How can a small helical protein hold on to a surface where exposed aromatic rings lie among charged side chains? Rings favor nonpolar cover, while charges need partners or water. Such a site lies on our target, a response regulator receiver domain-containing protein from Pseudobacteriovorax antillogorgiicola.

Target sequence: MVPYRYPFELFASNHGLAMTSVLVVDDDPFFREVAKRQLEHQGFQVFDAGNGEETIKIFGEESIDIVVLDYMLPGMKGDEVARRLISSGATCPIIFVSGADPEILAAIDFNGELMAKPLSFDRLGAAIRRLTQTDSEHQAS

Starting 82-residue minibinder: QNILLEALELFGSMSSSEKQTLRNLLMYFLQVMKQIYEELEKALNKEDEEKIKEILKYYEEEKGFFDELFDKFIEYVKKKNQ

Modelled complex:
């Protein structure tokens, strides 16, 4: 039950470990730069995509442990992106990011959760760690 | 400093979505600065000179990142308005 303390300690402590790979999907390139910076400071390997097509391409090319997905993408919306990832064999968790009503919870059977905008990168990082951690499910008790 | 004055001069000509991006960037910048302030206050109270130096270096790095990002955003707004 140790609370999150310092970004500086996350920088120092992650070498030698397999990094969790995060794909951040948002059409705002400035948001993507901030998210990449902040999550990399927390020790994640971060890929980013600006639309659904890029998302599918990167997911197929890289080993992605979790997707952080804006629901309100222009063109291919986040629920369709999630459906395509799942139908292509994705089993990783998805965090949907939304400023709107969470109707997507009722529409998609997915492993993950919903987070409201505006984001706290501390809370996002904690959610990523929680959803990609498998140790607590190592043994059926 | 000069970047924020430039943003203010352009503010009236920004679209709704550009204004929202600016608001978000400022909010994320302030979120990072708040973290730095809290850590610096703790380090100063303990007179921890090594930690103070680390925090000030991190401040310079984060300020540099946001300065560049604001520059990119301002250039983006100028391009769309021409």
């Amino acid at each position: 039950m140790v609370p999150y303390r310092y970004p500086f300690e996350l920088f120092a402590s992650n070498h030698g470990l397999a990094m969790t790979s995060v794909l951040v999907v948002d059409d705002d390139p400035f948001f993507r730069e901030v998210a990449k910076r902040q999550l990399e400071h927390q020790g994640f390997q971060v890929f980013d995509a600006g639309n659904g097509e890029e998302t599918i391409k990167i997911f197929g090319e890289e080993s992605i442990d979790i997707v952080v997905l804006d629901y309100m993408l222009p063109g291919m919306k986040g629920d369709e992106v999630a459906r395509r990832l799942i139908s292509s064999g994705a089993t990783c968790p998805i965090i949907f990011v939304s400023g709107a009503d969470p109707e997507i919870l009722a529409a998609i059977d997915f492993n993950g959760e919903l987070m409201a905008k505006p984001l706290s990168f501390d809370r996002l990082g904690a959610a990523i760690r929680r959803l990609t951690q498998t140790d607590s499910e190592h043994q059926a008790s | 400093q000069n970047i924020l004055l430039e943003a203010l001069e352009l503010f009236g000509s920004m679209s709704s979505s550009e204004k929202q991006t600016l608001r978000n960037l400022l909010m994320y910048f302030l979120q990072v600065m708040k973290q730095i302030y809290e850590e610096l206050e703790k380090a100063l109270n303990k007179e921890d000179e090594e930690k103070i130096k680390e925090i000030l270096k991190y401040y310079e790095e984060e300020k540099g990142f946001f300065d560049e990002l604001f520059d990119k955003f301002i250039e983006y707004v100028k391009k769309k308005n021409q």

Binding was never measured; every structure and effect here is a computed prediction. Replacements are always in the binder. Each mutant is built on and compared with the reference, the best design so far.

Problem: What does Tyr58→Arg/Phe66→Leu/Leu69→Ala/Tyr76→Asn do to helix 3?

Solution: It is predicted to be very harmful, leaving no reliable pose. Tyr58 originally rests against target Pro7, Phe8 and His41, and Leu69 and Tyr76 cover target Phe30. Removing so much nonpolar surface may be the cause.

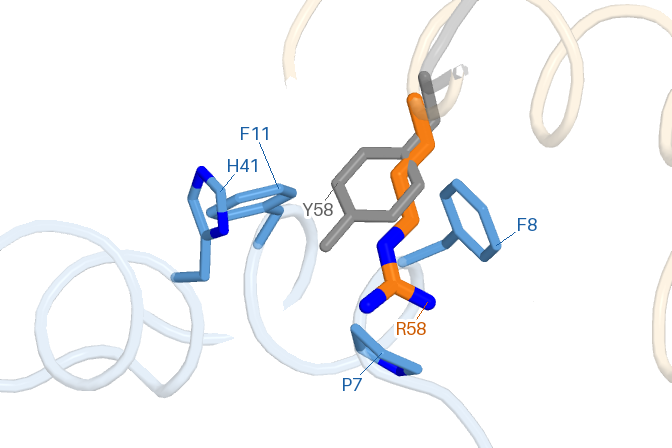
Tyr58→Arg overlaid on the earlier pose near target Pro7, Phe8 and His41, with the old side chain gray, the new orange and the target blue. Each close-up shows one of several predicted models, with close polar atoms joined by dashes; the text counts only contacts that most of the models share.

Problem: How does Tyr28→Thr/Tyr58→Phe fare?

Solution: The pair is predicted to be harmless but no better, so the reference stays. On helix 2, Thr28 keeps target Val34 and Phe121 while losing Phe31. Phe58 retains only target His41. Neither hydroxyl-bearing ring appears indispensable.

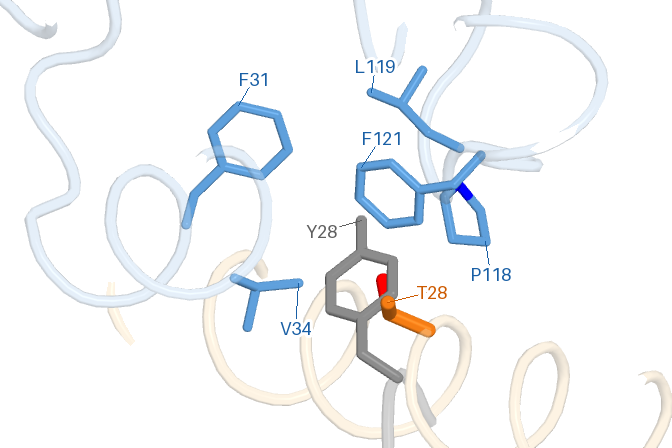
Tyr28→Thr beside target Phe31, Val34 and Phe121.

Problem: What follows from Ile55→Val/Leu69→Lys?

Solution: The prediction is strongly harmful. Val55 loses target Phe8. Lys69 leaves target Phe30 and forms a salt bridge with target Glu33, which binder Lys72 loses. The mutant seems to surrender nonpolar contact merely to relocate a charge pair.

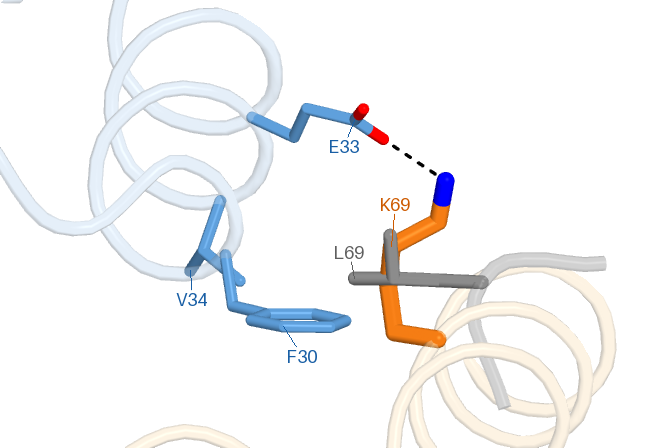
Leu69→Lys beside target Phe30 and Glu33.

Problem: Does Val32→Asn/Glu39→Asn/Glu61→Asp matter?

Solution: It is predicted to be neutral. Position 39 moves from target Phe8 to Pro3, and Asp61 gains a backbone hydrogen bond with target Arg37, while binder Glu62 loses its bond to target His41. Gains and losses may cancel.

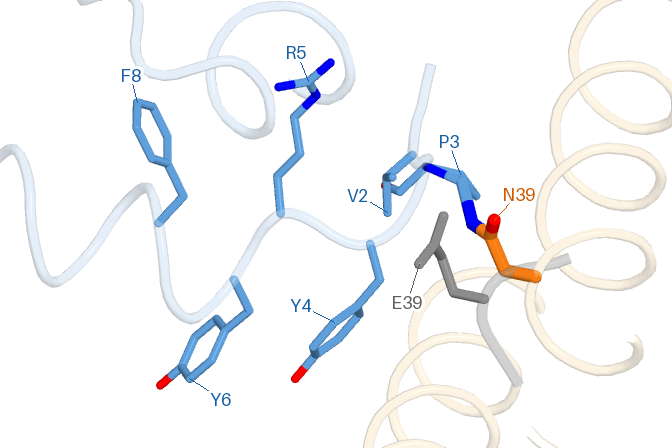
Glu39→Asn beside target Pro3 and Phe8.

Problem: What about Gln31→Met/Glu61→Tyr/Phe73→Leu?

Solution: This mutant is predicted to be very harmful, with no dependable pose. Gln31 and Glu61 only graze the target, whereas Phe73 lies against target Phe30. Losing that ring pairing is one possible cause among the three replacements.

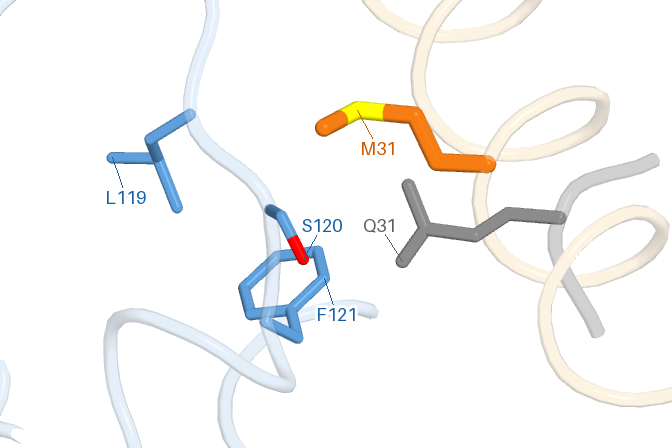
Gln31→Met beside target Leu119, Ser120 and Phe121.

Problem: What is the effect of Thr21→Ser/Lys72→Arg?

Solution: The pair is predicted to be helpful and becomes the reference. Ser21, on helix 2, keeps the hydrogen bond to target Asp28 but leaves Phe30. Arg72 keeps the salt bridge to target Glu33, and binder Tyr58 gains target Tyr6. Arginine's guanidinium may suit the carboxylate better, though neither replacement is tested alone.

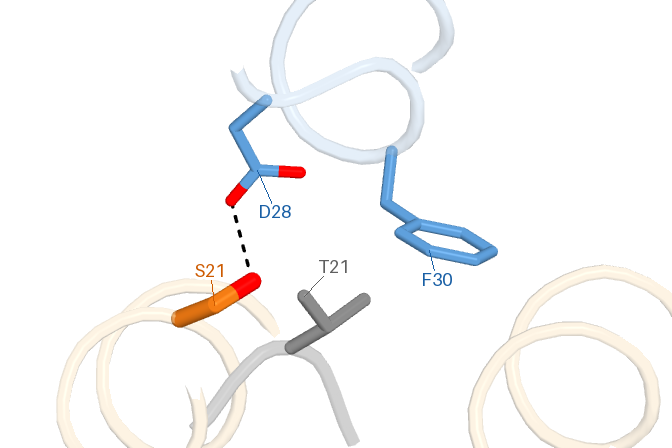
Thr21→Ser beside target Asp28 and Phe30.

Problem: How does Ile55→Val/Tyr58→Phe/Tyr76→Ser compare?

Solution: It is predicted to be harmless, without improving the reference. Phe58 holds target Phe8 and His41 but drops Tyr6 and Pro7. Val55 picks up target Phe8, and Ser76 still touches target Phe30, suggesting that position 76 needs no ring.

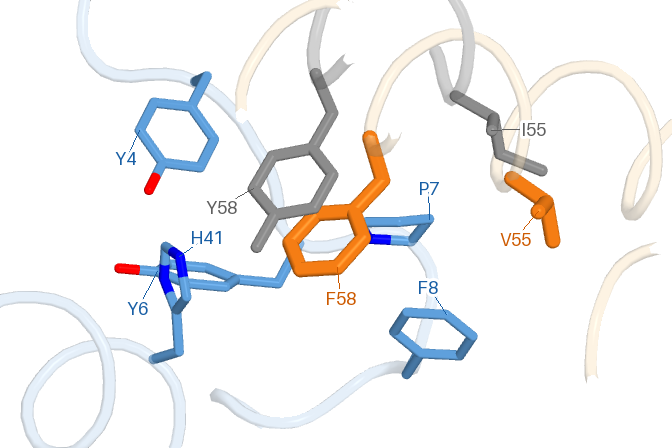
Tyr58→Phe/Ile55→Val beside target Tyr6, Pro7, Phe8 and His41.

Problem: What happens with Ser21→Ala/Glu39→Ser/Tyr58→Ser/Glu62→Lys?

Solution: A very harmful effect is predicted, and the pose becomes uncertain. Ala21 cannot donate a side-chain hydrogen bond to target Asp28, Ser58 lacks a ring, and Lys62 puts a positive charge where glutamate pairs with target Arg37. Any could contribute.

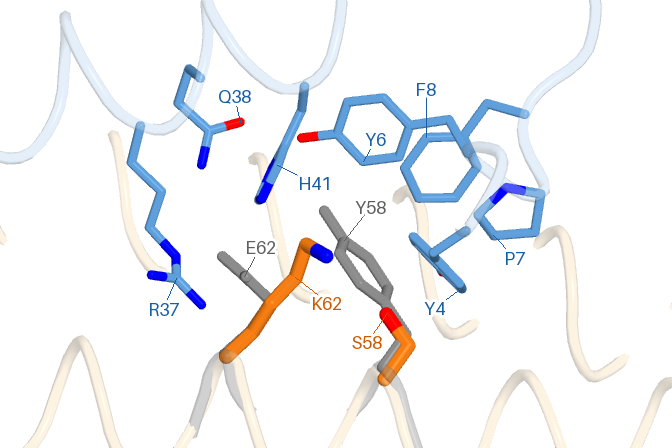
Tyr58→Ser/Glu62→Lys overlaid on the earlier pose near target Phe8, Arg37 and His41.

Problem: What does Ile3→Pro/Asn24→Gln/Tyr28→Thr bring?

Solution: It is predicted to be helpful, giving a new reference. Asn24 only skims the target, but the longer Gln24 meets target Phe31, Pro118 and Leu119 and hydrogen-bonds to the Leu119 backbone. Thr28 gives up those same residues and gains target Gln38, so it may be making room. Binder Gln31 loses its bonds to the target backbone; Pro3 makes no lasting contact.

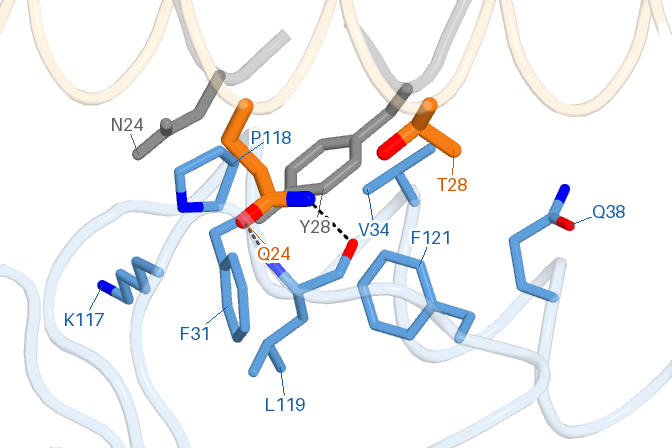
Tyr28→Thr/Asn24→Gln beside target Phe31, Gln38, Pro118 and Leu119.

Problem: Does Leu25→Ile/Gln31→Asn change anything?

Solution: The predicted effect is neutral. Ile25 keeps target Phe30 but loses Val34, while Asn31 gains a hydrogen bond to target Asp122, perhaps an even trade.

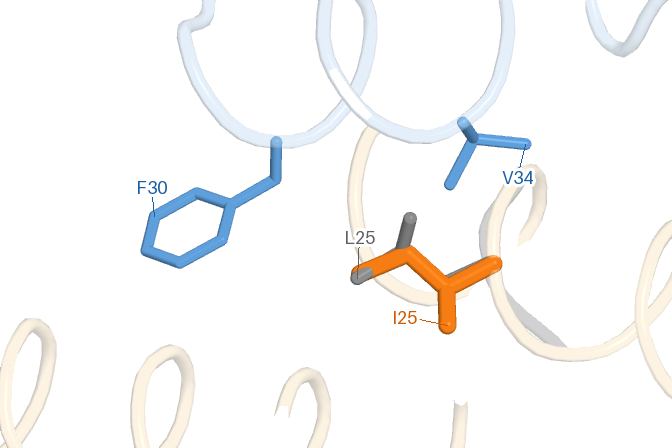
Leu25→Ile beside target Phe30 and Val34.

Problem: How does Gln24→Val/Thr28→Asp/Tyr58→Leu perform?

Solution: It is predicted to be severely harmful. Val24 loses target Pro118 and the Leu119 backbone bond. Asp28 hydrogen-bonds to target Gln38 but leaves Phe121, and Leu58 keeps only target Phe8. Burying a carboxylate beside target Val34 may add to the cost.

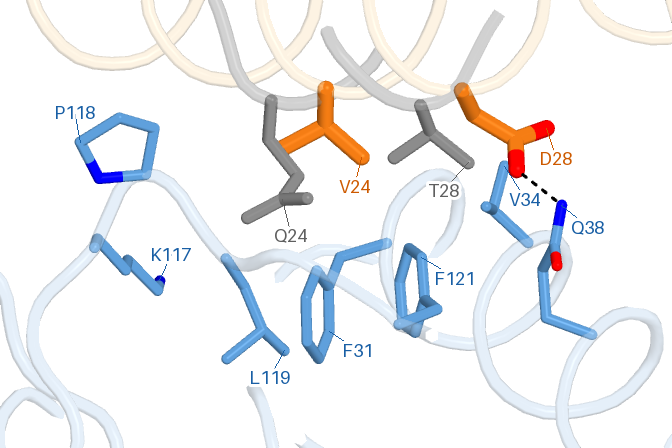
Gln24→Val/Thr28→Asp beside target Val34, Gln38, Leu119 and Phe121.

Problem: What comes of Arg23→Trp/Val32→Trp/Glu39→Ile?

Solution: These are predicted to be very harmful together. The tryptophans add bulk without new partners, Trp23 simply taking over arginine's contact with target Pro118. Ile39 and binder Ile55 both lose target Phe8. Such modest contact changes do not fully explain the drop.

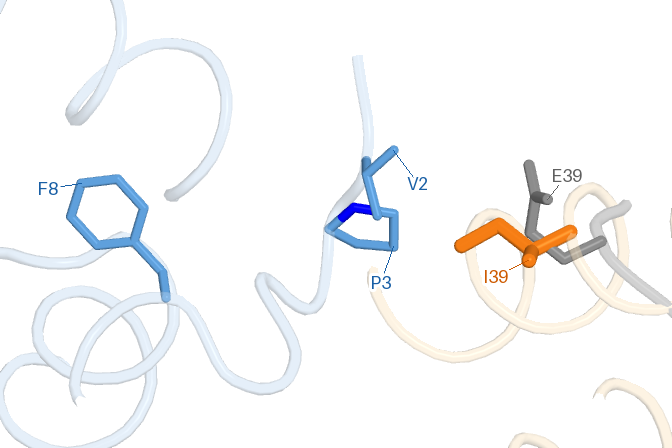
Glu39→Ile beside target Val2 and Phe8.

Problem: What about Glu39→Gln/Glu54→Asp?

Solution: The pair is predicted to be harmless, and the reference stands. Gln39 leaves target Phe8 and the shorter Asp54 leaves target Pro7, so these peripheral contacts seem dispensable.

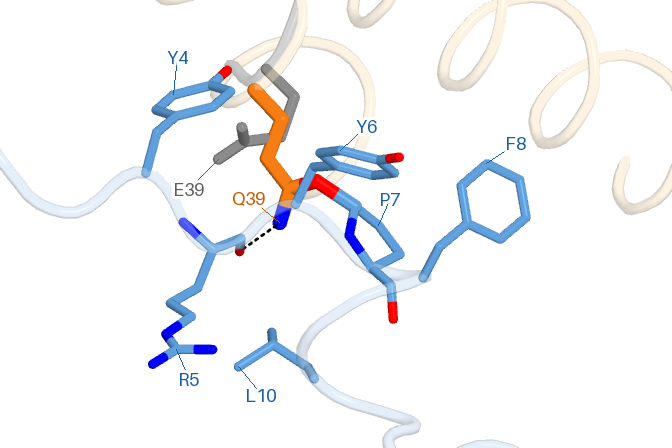
Glu39→Gln beside target Phe8 and Leu10.

Problem: What does Leu69→Phe/Arg72→Gln do?

Solution: The outcome is predicted to be very harmful. Phe69 presses on target Phe30, Glu33 and Val34, which leucine now only brushes. Neutral Gln72, however, loses the salt bridge to target Glu33. Lost charge pairing, crowding or both could be responsible.

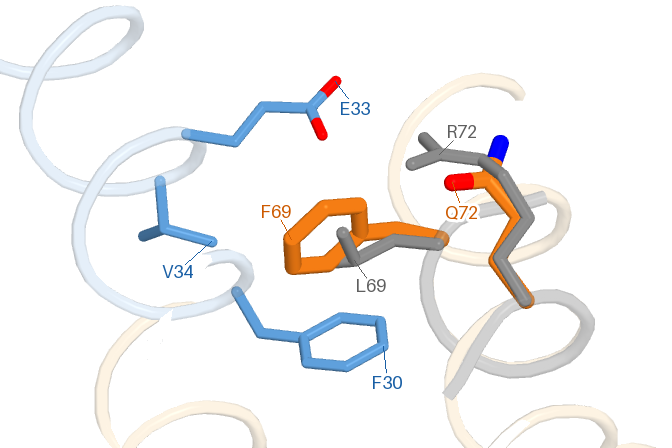
Leu69→Phe/Arg72→Gln beside target Phe30, Glu33 and Val34.

Problem: How does Gln24→Met/Ile36→Phe/Glu62→Trp fare?

Solution: It is predicted to be strongly harmful, and the binder shifts. Met24 loses the bond to the target Leu119 backbone, Trp62 loses the salt bridge to target Arg37, and Phe36 moves from target Phe8 to Pro7. New nonpolar contacts apparently cannot replace directional polar ones here.

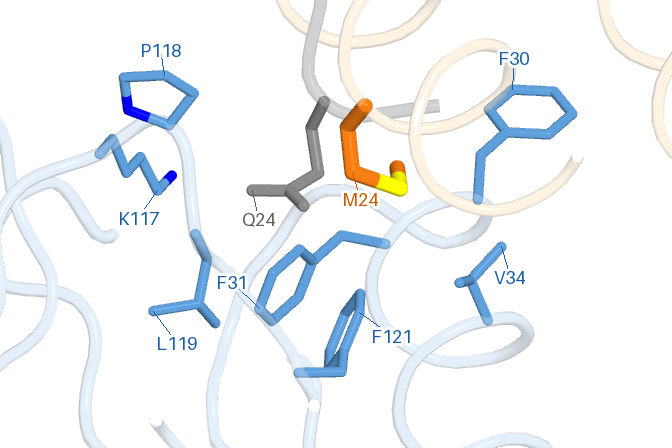
Gln24→Met beside target Phe31, Val34, Leu119 and Phe121.

Problem: What results from Arg23→Tyr/Leu69→Phe?

Solution: This pair is predicted to be very harmful. Tyr23 keeps target Pro118, and Phe69 meets target Phe30 and Glu33. Arg72 is retained this time, so suspicion falls on bulk at 69 or the loss of Arg23, although the contacts show no clear cause.

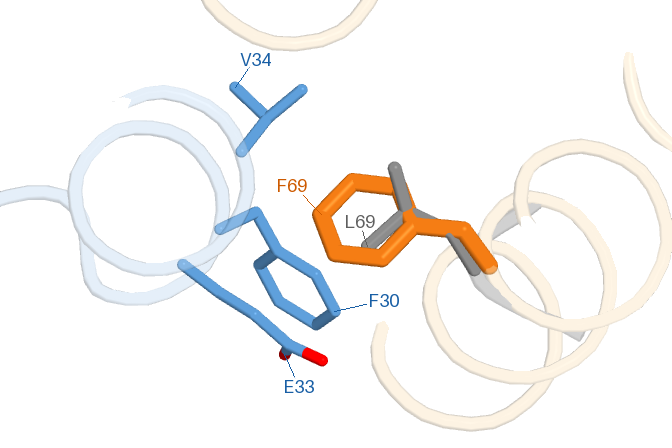
Leu69→Phe beside target Phe30 and Glu33.

Problem: And Arg23→Ile/Leu69→Tyr/Phe73→Tyr?

Solution: The prediction is again very harmful. Tyr69 gains a hydrogen bond to the target Phe30 backbone, Tyr73 keeps that ring, and Ile23 keeps target Pro118. Binder Leu25 loses target Phe30, perhaps through crowding, but Arg23's removal remains a suspect.

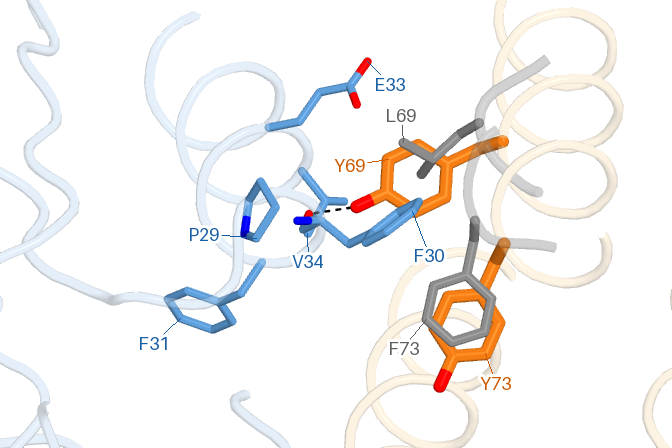
Leu69→Tyr/Phe73→Tyr beside target Phe30 and Glu33.

Problem: What is the effect of Met27→Phe/Gln31→Glu/Gln35→Asn/Ile55→Val?

Solution: The set is predicted to be helpful and becomes the reference. Phe27 extends methionine's contact from target Pro118 to Leu119 and Ser120. Glu31 hydrogen-bonds to target Ser120 and the Phe121 backbone, which may outweigh repulsion from nearby Asp122. Asn35 preserves the bond to target Asp122, while Val55 loosens from target Phe8.

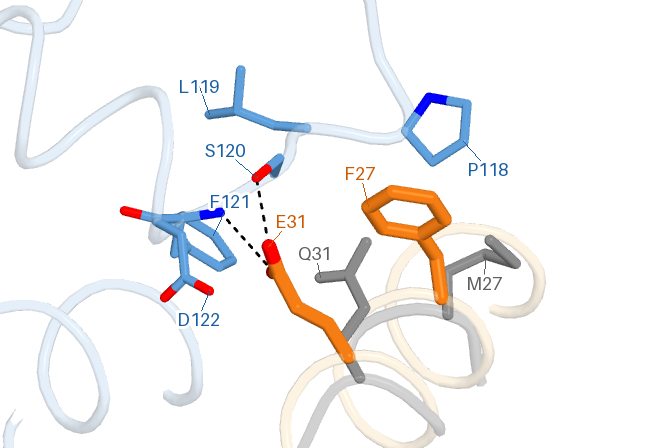
Gln31→Glu/Met27→Phe beside target Pro118, Leu119, Ser120, Phe121 and Asp122.

Problem: What does Ser21→Glu/Glu31→Arg do?

Solution: It is predicted to be harmful. Arg31 forms a salt bridge with target Asp122 but forfeits the bonds to Ser120 and Phe121. Glu21 reaches the target Phe31 backbone, yet replaces a hydrogen bond to target Asp28 with like-charge proximity. Either trade could explain the loss.

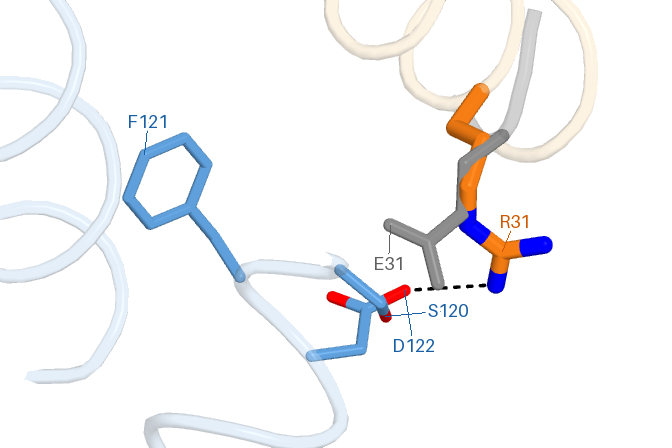
Glu31→Arg beside target Ser120, Phe121 and Asp122.

The best design carries Ile3→Pro/Thr21→Ser/Asn24→Gln/Met27→Phe/Tyr28→Thr/Gln31→Glu/Gln35→Asn/Ile55→Val/Lys72→Arg. It is predicted to be far better than the start, with a confidently modelled interface.

Final sequence: QNPLLEALELFGSMSSSEKQSLRQLLFTFLEVMKNIYEELEKALNKEDEEKIKEVLKYYEEEKGFFDELFDRFIEYVKKKNQ

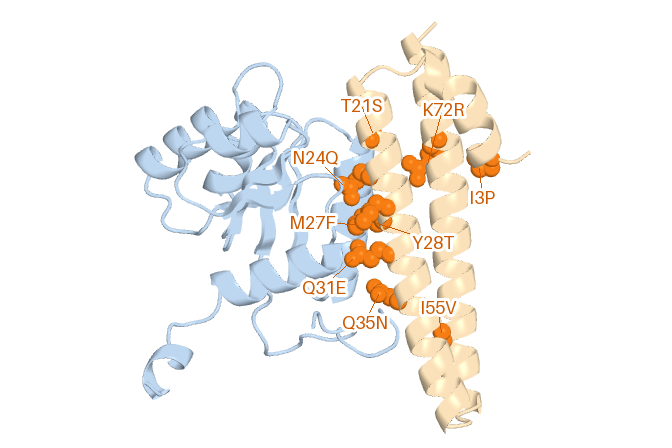
The final complex, with the target pale blue, the binder pale orange and side chains that differ from the start as orange spheres.

What does this target want? Because replacements come in groups, individual preferences are inferences. On helix 2, the predictions favor a small hydroxyl at 21 for target Asp28. Along the target's Pro118–Asp122 stretch, they favor Gln24 and Glu31 bonding to the backbone, an aromatic ring at 27, a compact neutral residue at 28 and an amide at 35.

On helix 3, they favor an aromatic ring at 58 near target His41, an acid at 62 for target Arg37 and a base at 72 for target Glu33. Binder Phe65 covers target Val34, while Leu25, Leu69 and Phe73 surround target Phe30. Positions 54, 55 and 76 appear more forgiving.

The predictions argue against breaking those salt bridges, making position 24 nonpolar, or replacing Leu69 or Arg23 with the residues tried. Extra bulk and extra contacts alone are poor guides to predicted improvement.